The target was the anti-sigma factor antagonist from Micromonospora globispora.

Target sequence: MGQSSDRFHVEMSVGDLVVDVRAVGEVDIATVGSFRAALWAAPARPVLRVDLSGVRVLSAAGVRALVAAHLRVRARGGELELVDPDPVVARVLRATGLQRVMPVRQSALAGELVPA

Starting minibinder: SLREWLEWLLETFERALEARGEDNAAEIESTRRPLDFFIRHYEEDDEDAPNTEPDAGFDRFLELHLRYVL

Predicted starting complex, target first:
Amino acid sequence: MGQSSDRFHVEMSVGDLVVDVRAVGEVDIATVGSFRAALWAAPARPVLRVDLSGVRVLSAAGVRALVAAHLRVRARGGELELVDPDPVVARVLRATGLQRVMPVRQSALAGELVPA
Amino acid sequence: SLREWLEWLLETFERALEARGEDNAAEIESTRRPLDFFIRHYEEDDEDAPNTEPDAGFDRFLELHLRYVL
């Protein structure tokens, strides 16, 4: 199977209060199904955190998937937050106004990325 | 709210079209209906599993919006 050459994959970590979903690669019409499936598979927790730091492309389909996930999470009593979009993705979020719908957060305030 | 976001999207799209200097009223109207349908669809299906069915009209609007705004 061609999974090793996929343009997109998702990693999920389920905690008691936060589900972390890390998206890596390109979110477009060909991959958005996988992205949506991962968001839907996330169990209900107070926070669904979607880490965008590995996302190179976020298409219109990806934006809609995030809106739909936001509504689902809110209907279940939680909050979806987006973290660490790179500048290209951040521009898409701003152009679509998605920060008006769900929190968009950066883990670094004033400095560059600090490795662990 | 979702409604406020969609109104913001429409206003932003209208400004981008106006910056091009044009008779785009029909194009604007053609995008309004998919957005209204999208809002209504989510509100009517306010159960534990909100409606997440794909909406080609909404995706098409977002693609067009991004081309004009980006």

All structures and binding effects described here were computed, and none was measured.

The first step made W5F+T52S in the binder. W5, in helix 1, lay against target V67, G97, L98 and V101 and hydrogen-bonded to the backbone of target T96, while T52, in helix 3, had no lasting contact. By the model's reckoning, the variant was a far weaker binder than the starting design, which remained the incumbent. It could not be placed reliably on the target. Phenylalanine lacks tryptophan's ring NH, so a lost hydrogen bond is a plausible cause, though T52S may have contributed.

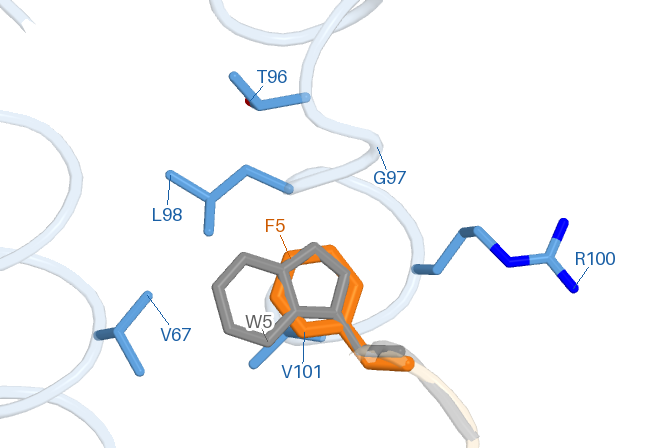
W5F is shown with the old side chain in gray, the new one in orange and target residues, including V67, T96 and V101, in blue. These views use one predicted model apiece and draw its polar contacts as dashes; some don't hold up in repeat predictions, and the text doesn't count them.

F58T+H65K changed helix 3, where F58 rested on target R64 and H65 hydrogen-bonded to the backbone of target A95. Following these substitutions, the complex was predicted to be far less stable, and they were dropped. No dependable binding geometry emerged. Threonine offers an arginine much less surface than a ring does, and flexible lysine may replace histidine's hydrogen bond poorly.

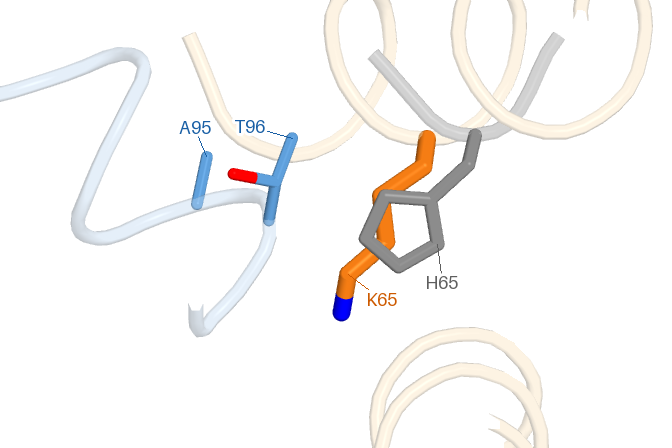
H65K is shown with target A95 and T96.

L9F+L62F+L70I replaced binder leucines that touched the target: L9 at T96, L62 at A60 and V63, and L70 at R91 and A95, with a backbone hydrogen bond to R91. For predicted binding, the combination was highly detrimental. The variant's position was uncertain, but the larger rings may have crowded places that fitted leucine.

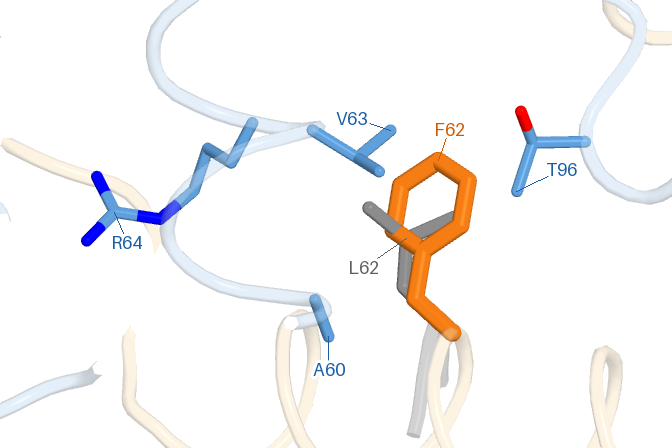
L62F is shown with target A60, V63, R64 and T96.

W5F+D55W again altered the tryptophan bonded to target T96, this time with a helix 3 aspartate that only grazed target R64. The model rated the variant far weaker than the incumbent and found no convincing arrangement for it. A second heavy loss with a different partner strengthened the suspicion against W5F, without isolating it.

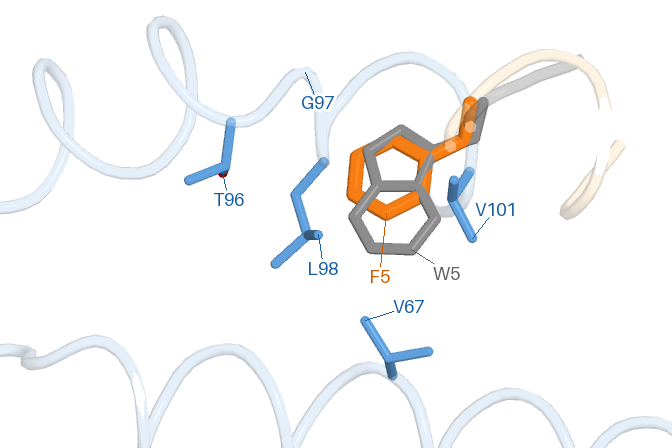
W5F is shown with target V67, T96, G97, L98 and V101.

T31G+E47A+D55N involved the binder's periphery. T31, in helix 2, had no regular contact, the loop residue E47 brushed target A75, and D55 brushed target R64. The computed complex was more stable, and this variant became the incumbent. G31 stayed clear of the target, A47 lightly touched target W40, and N55 remained at the edge of target R64. These contacts did not explain the gain, which might have come from shedding negative charge or from a change in the binder's shape.

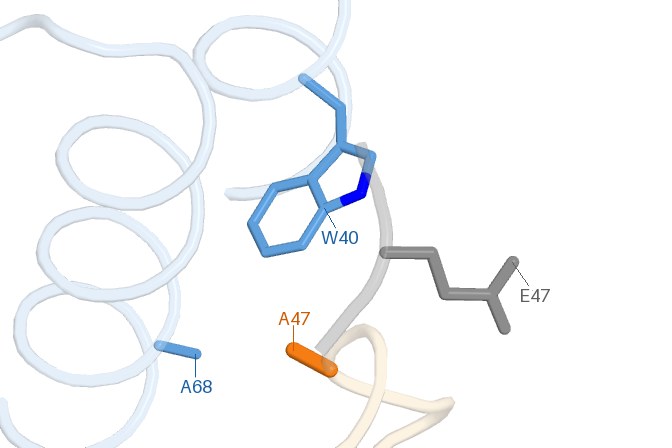
E47A is shown with target W40 and A68, with the old binder laid onto the new pose.

In F38T+V69T, the binder's F38, in helix 2, had covered target R64 and V67, and V69, in helix 3, had sat against target A95. As far as modelled binding went, the pair was detrimental and was not kept. T38 lost steady contact with the target, and T69 only skimmed target A95. Threonine was probably too short for the first site, and perhaps too polar for the second.

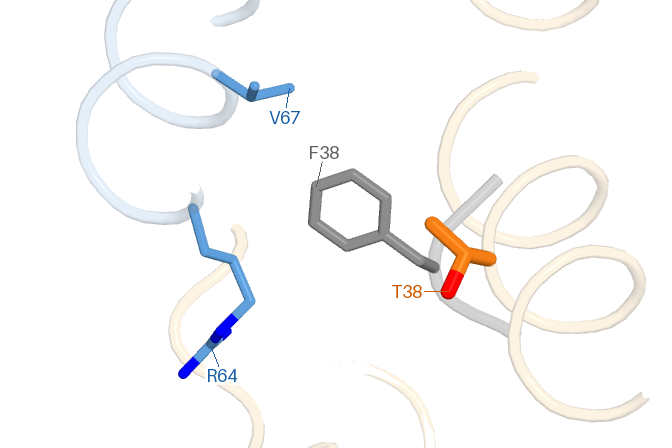
F38T is shown with target R64 and V67.

L66W+L70I altered the binder's C-terminal end, where L66 touched target V92 and T96, and L70 held target R91 and A95. By the model's estimate, the variant bound far more weakly than the incumbent. Its placement was unresolved. Tryptophan may have been too bulky at 66, although L70I, which moves the side chain's branch nearer the backbone, had now featured in two large losses.

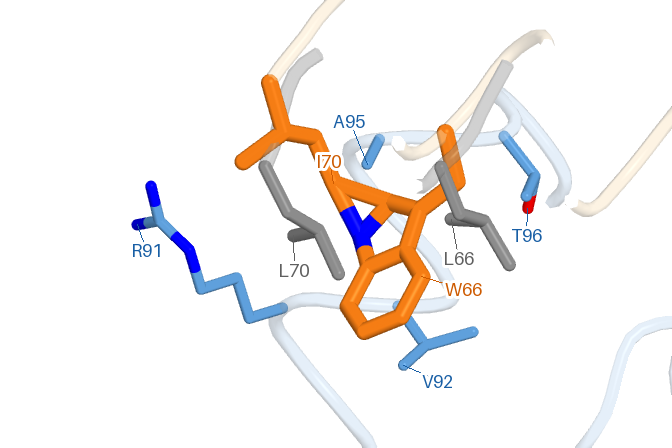
L66W and L70I are shown with target R91, V92, A95 and T96.

The next step was W5L+D46I+D59R. In the incumbent, W5 contacted target V67, L98, R100 and V101 and hydrogen-bonded to the target backbone at T96 and G97. The loop residue D46 had no steady partner, and D59, in helix 3, formed a salt bridge with target R64. The predicted complex was far less stable, with no trustworthy pose. Leucine, like phenylalanine, has no side-chain hydrogen-bond donor, and arginine at 59 would set like charges face to face. Either could account for the loss.

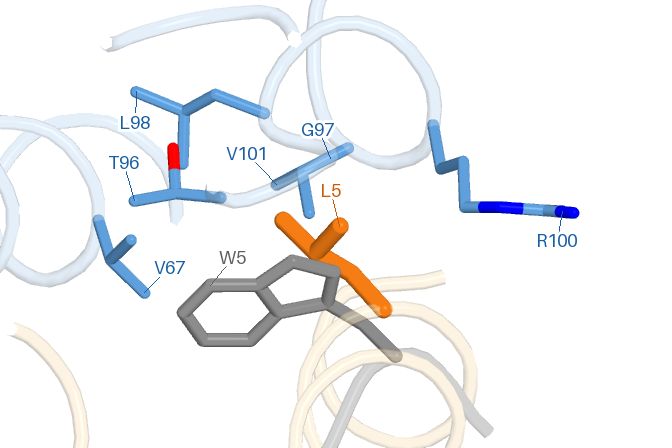
W5L is shown with target V67, T96, G97 and V101, with the variant laid onto the earlier design's pose.

D46S+L62W paired that same loop position with the leucine lying on target A60 and V63. The effect on computed binding was strongly detrimental, and the variant could not be docked with confidence. Both aromatic replacements of L62 had now accompanied large losses, suggesting limited room there, though neither was tried alone.

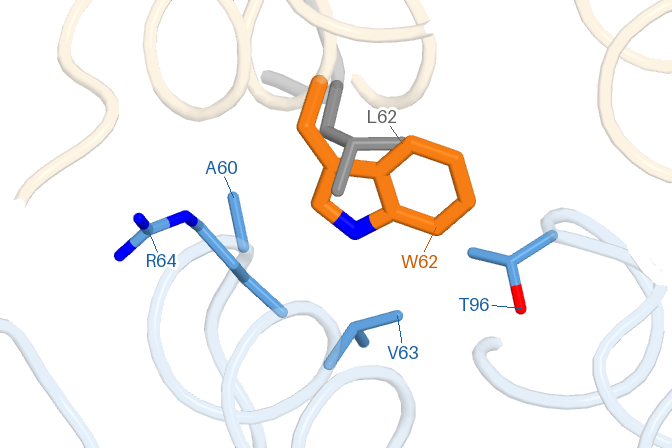
L62W is shown with target A60, V63, R64 and T96.

In W8D+P50D+F58Q, W8 of binder helix 1 had spread over target T96, G97 and R100, the loop residue P50 had no consistent contact, and F58 had leaned on target R64. The model judged the variant a much weaker binder and left its position in doubt. Small, charged aspartate and polar glutamine probably could not replace the broad faces of the rings, even beside target arginines.

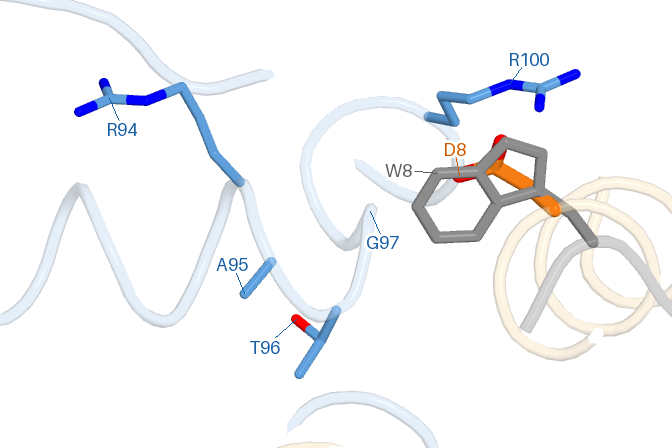
W8D is shown with target T96, G97 and R100.

E27K+A56Q changed positions in binder helices 2 and 3 that had no steady contact with the target. Following these substitutions, the modelled complex was more stable, and the variant took over as incumbent. Neither new side chain engaged the target, but binder F38 gained contact with target A68. The benefit was presumably indirect, perhaps a small adjustment in how the helices sat.

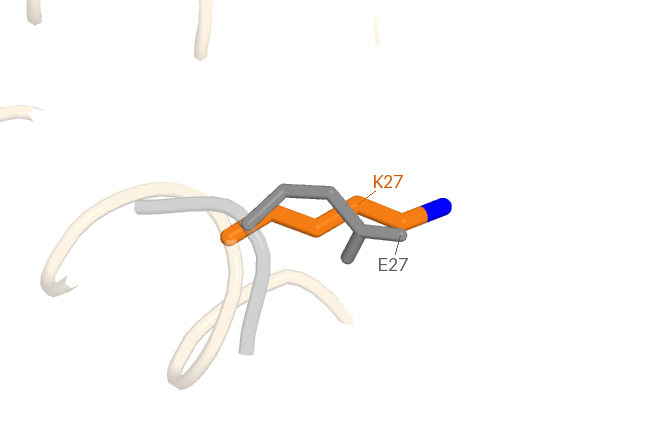
E27K is shown, with no target residue close enough to draw.

R20K+H65V combined a helix 1 position away from the interface with the histidine bonded to the backbone of target A95. For predicted binding it was detrimental, and the incumbent stood. K20 made no lasting contact, and V65 only grazed target A95. Binder D48 gained a salt bridge to target R72, but this apparently did not make up for the lost hydrogen bond.

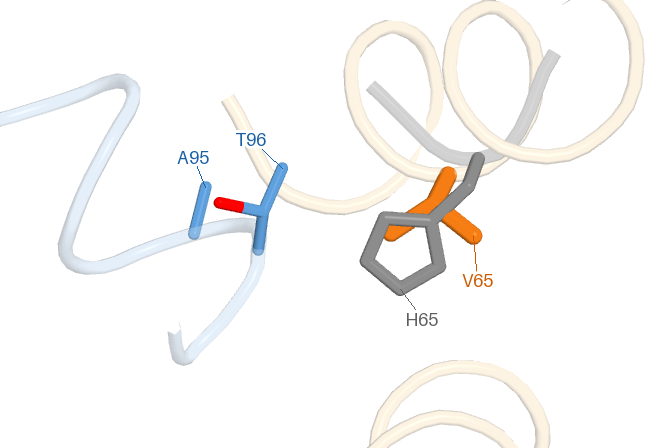
H65V is shown with target A95 and T96.

G31T+A47E restored two starting residues. G31 had been clear of the target, while A47 lightly touched target W40, R72 and A75. By the model's reckoning, the variant was weaker than the incumbent. T31 still had no partner, and E47 only brushed target R36. Binder F38 lost target A68, and binder D59 lost target A60 and A61. Since N55 was retained, at least one of G31 and A47 appeared to be useful, possibly by influencing how the binder was seated.

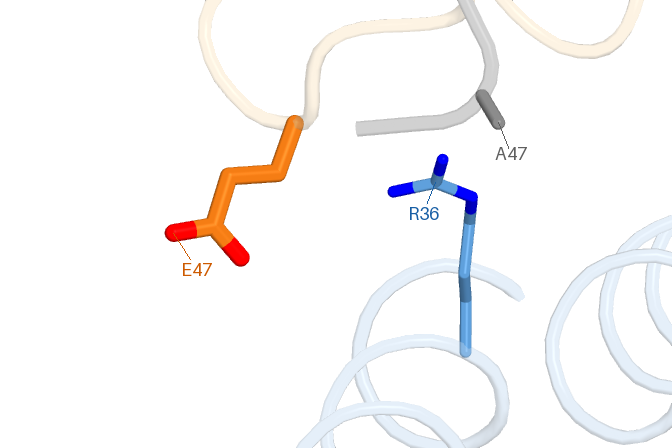
A47E is shown with target R36, with the old binder laid onto the new pose.

F58E+H65L returned to the ring on target R64 and the hydrogen bond to target A95. The computed complex was far less stable, and the pair was discarded. E58 kept contact with target R64 and formed a salt bridge to it, but L65 only skimmed target A95. Binder N55, D59 and L62 also lost their hold on target R64, A60 and V63, respectively. Helix 3 seemed to have loosened, and the added charge pair did not compensate for losing the ring and the histidine together.

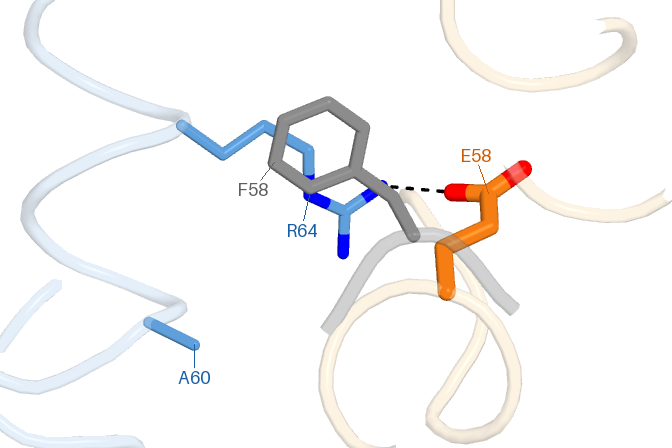
F58E is shown with target A60 and R64.

N24P+P54A added a proline early in binder helix 2 and removed one from helix 3, at positions with no steady target contact. As far as modelled binding went, it was highly beneficial, and the variant became the incumbent. Both positions stayed off the target, but other contacts shifted. Binder W5 gained a hydrogen bond to the backbone of target G97, E43 met target L71, and the backbone of D48 bonded to target R36. Binder F38 lost target A68, and Y42 lost target L71. Proline is often tolerated at a helix's start and disruptive further in, so either substitution may have improved the binder's shape.

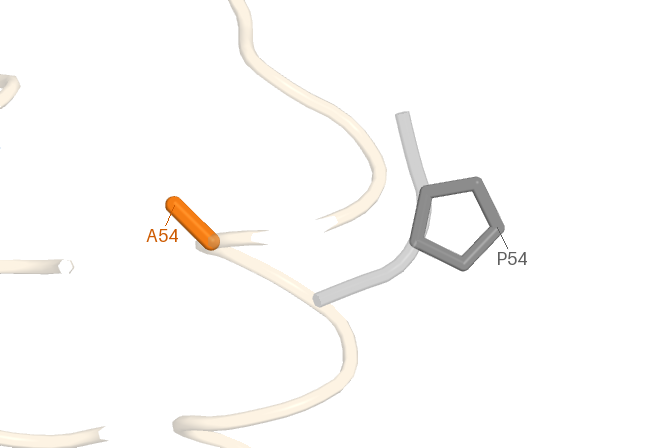
P54A is shown with the old binder laid onto the new pose and no target residue close enough to draw.

I28V+A49D changed a helix 2 residue with no regular target contact and a loop residue that brushed target R36. The model rated the variant weaker than the incumbent, and it was not kept. Neither V28 nor D49 held the target. Binder D48 gained a salt bridge to target R36, and Y42 regained target L71. However, binder L2 lost target V101, E43 lost target L71, and W5 lost its bond to target G97. The weakened grip of helix 1 may have outweighed the new salt bridge.

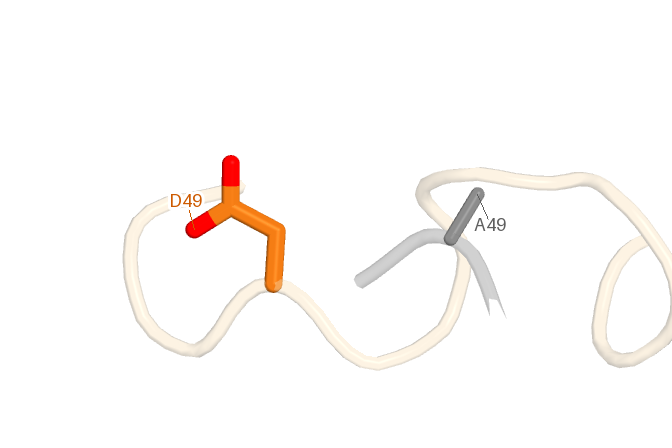
A49D is shown with the old binder laid onto the new pose and no target residue close enough to draw.

The best design overall carried N24P+E27K+T31G+E47A+P54A+D55N+A56Q. It was predicted to bind far better than the starting design, with a confidently modelled interface.

Final sequence: SLREWLEWLLETFERALEARGEDPAAKIESGRRPLDFFIRHYEEDDADAPNTEANQGFDRFLELHLRYVL

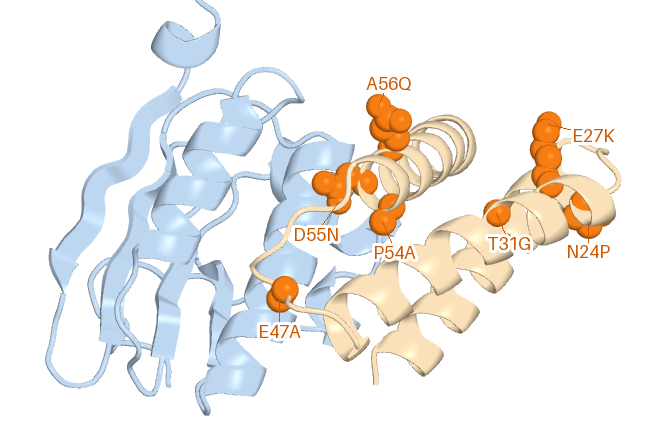
The final complex is shown with the target in pale blue, the binder in pale orange and side chains that differ from the start as orange spheres.

The predictions favored keeping the central contacts intact, although no substitution was tested alone. Target V67, V101 and the stretch from A95 to R100 were best served by binder tryptophans at 5 and 8, with W5 hydrogen-bonding to the target backbone and leucines at 2 and 9 alongside. Around target R64, the favored binder residues were phenylalanines at 38 and 58 and aspartate at 59. Target A60, V63, R91, A95 and T96 suited compact aliphatic side chains, namely binder L62, L66, V69 and L70, with H65 bonding to the backbone of A95. At the rim, binder Y42 and E43 met target A68 and L71, while the loop from 47 to 50 reached target R36, W40 and R72.

The predictions argued against shrinking the interface aromatics, swapping the contacting leucines for rings, replacing H65 or placing a positive charge opposite target R64. New salt bridges did not rescue variants that lost other contacts. Every predicted gain came from substitutions at the rim or away from the target, which made those positions the most promising ones to vary.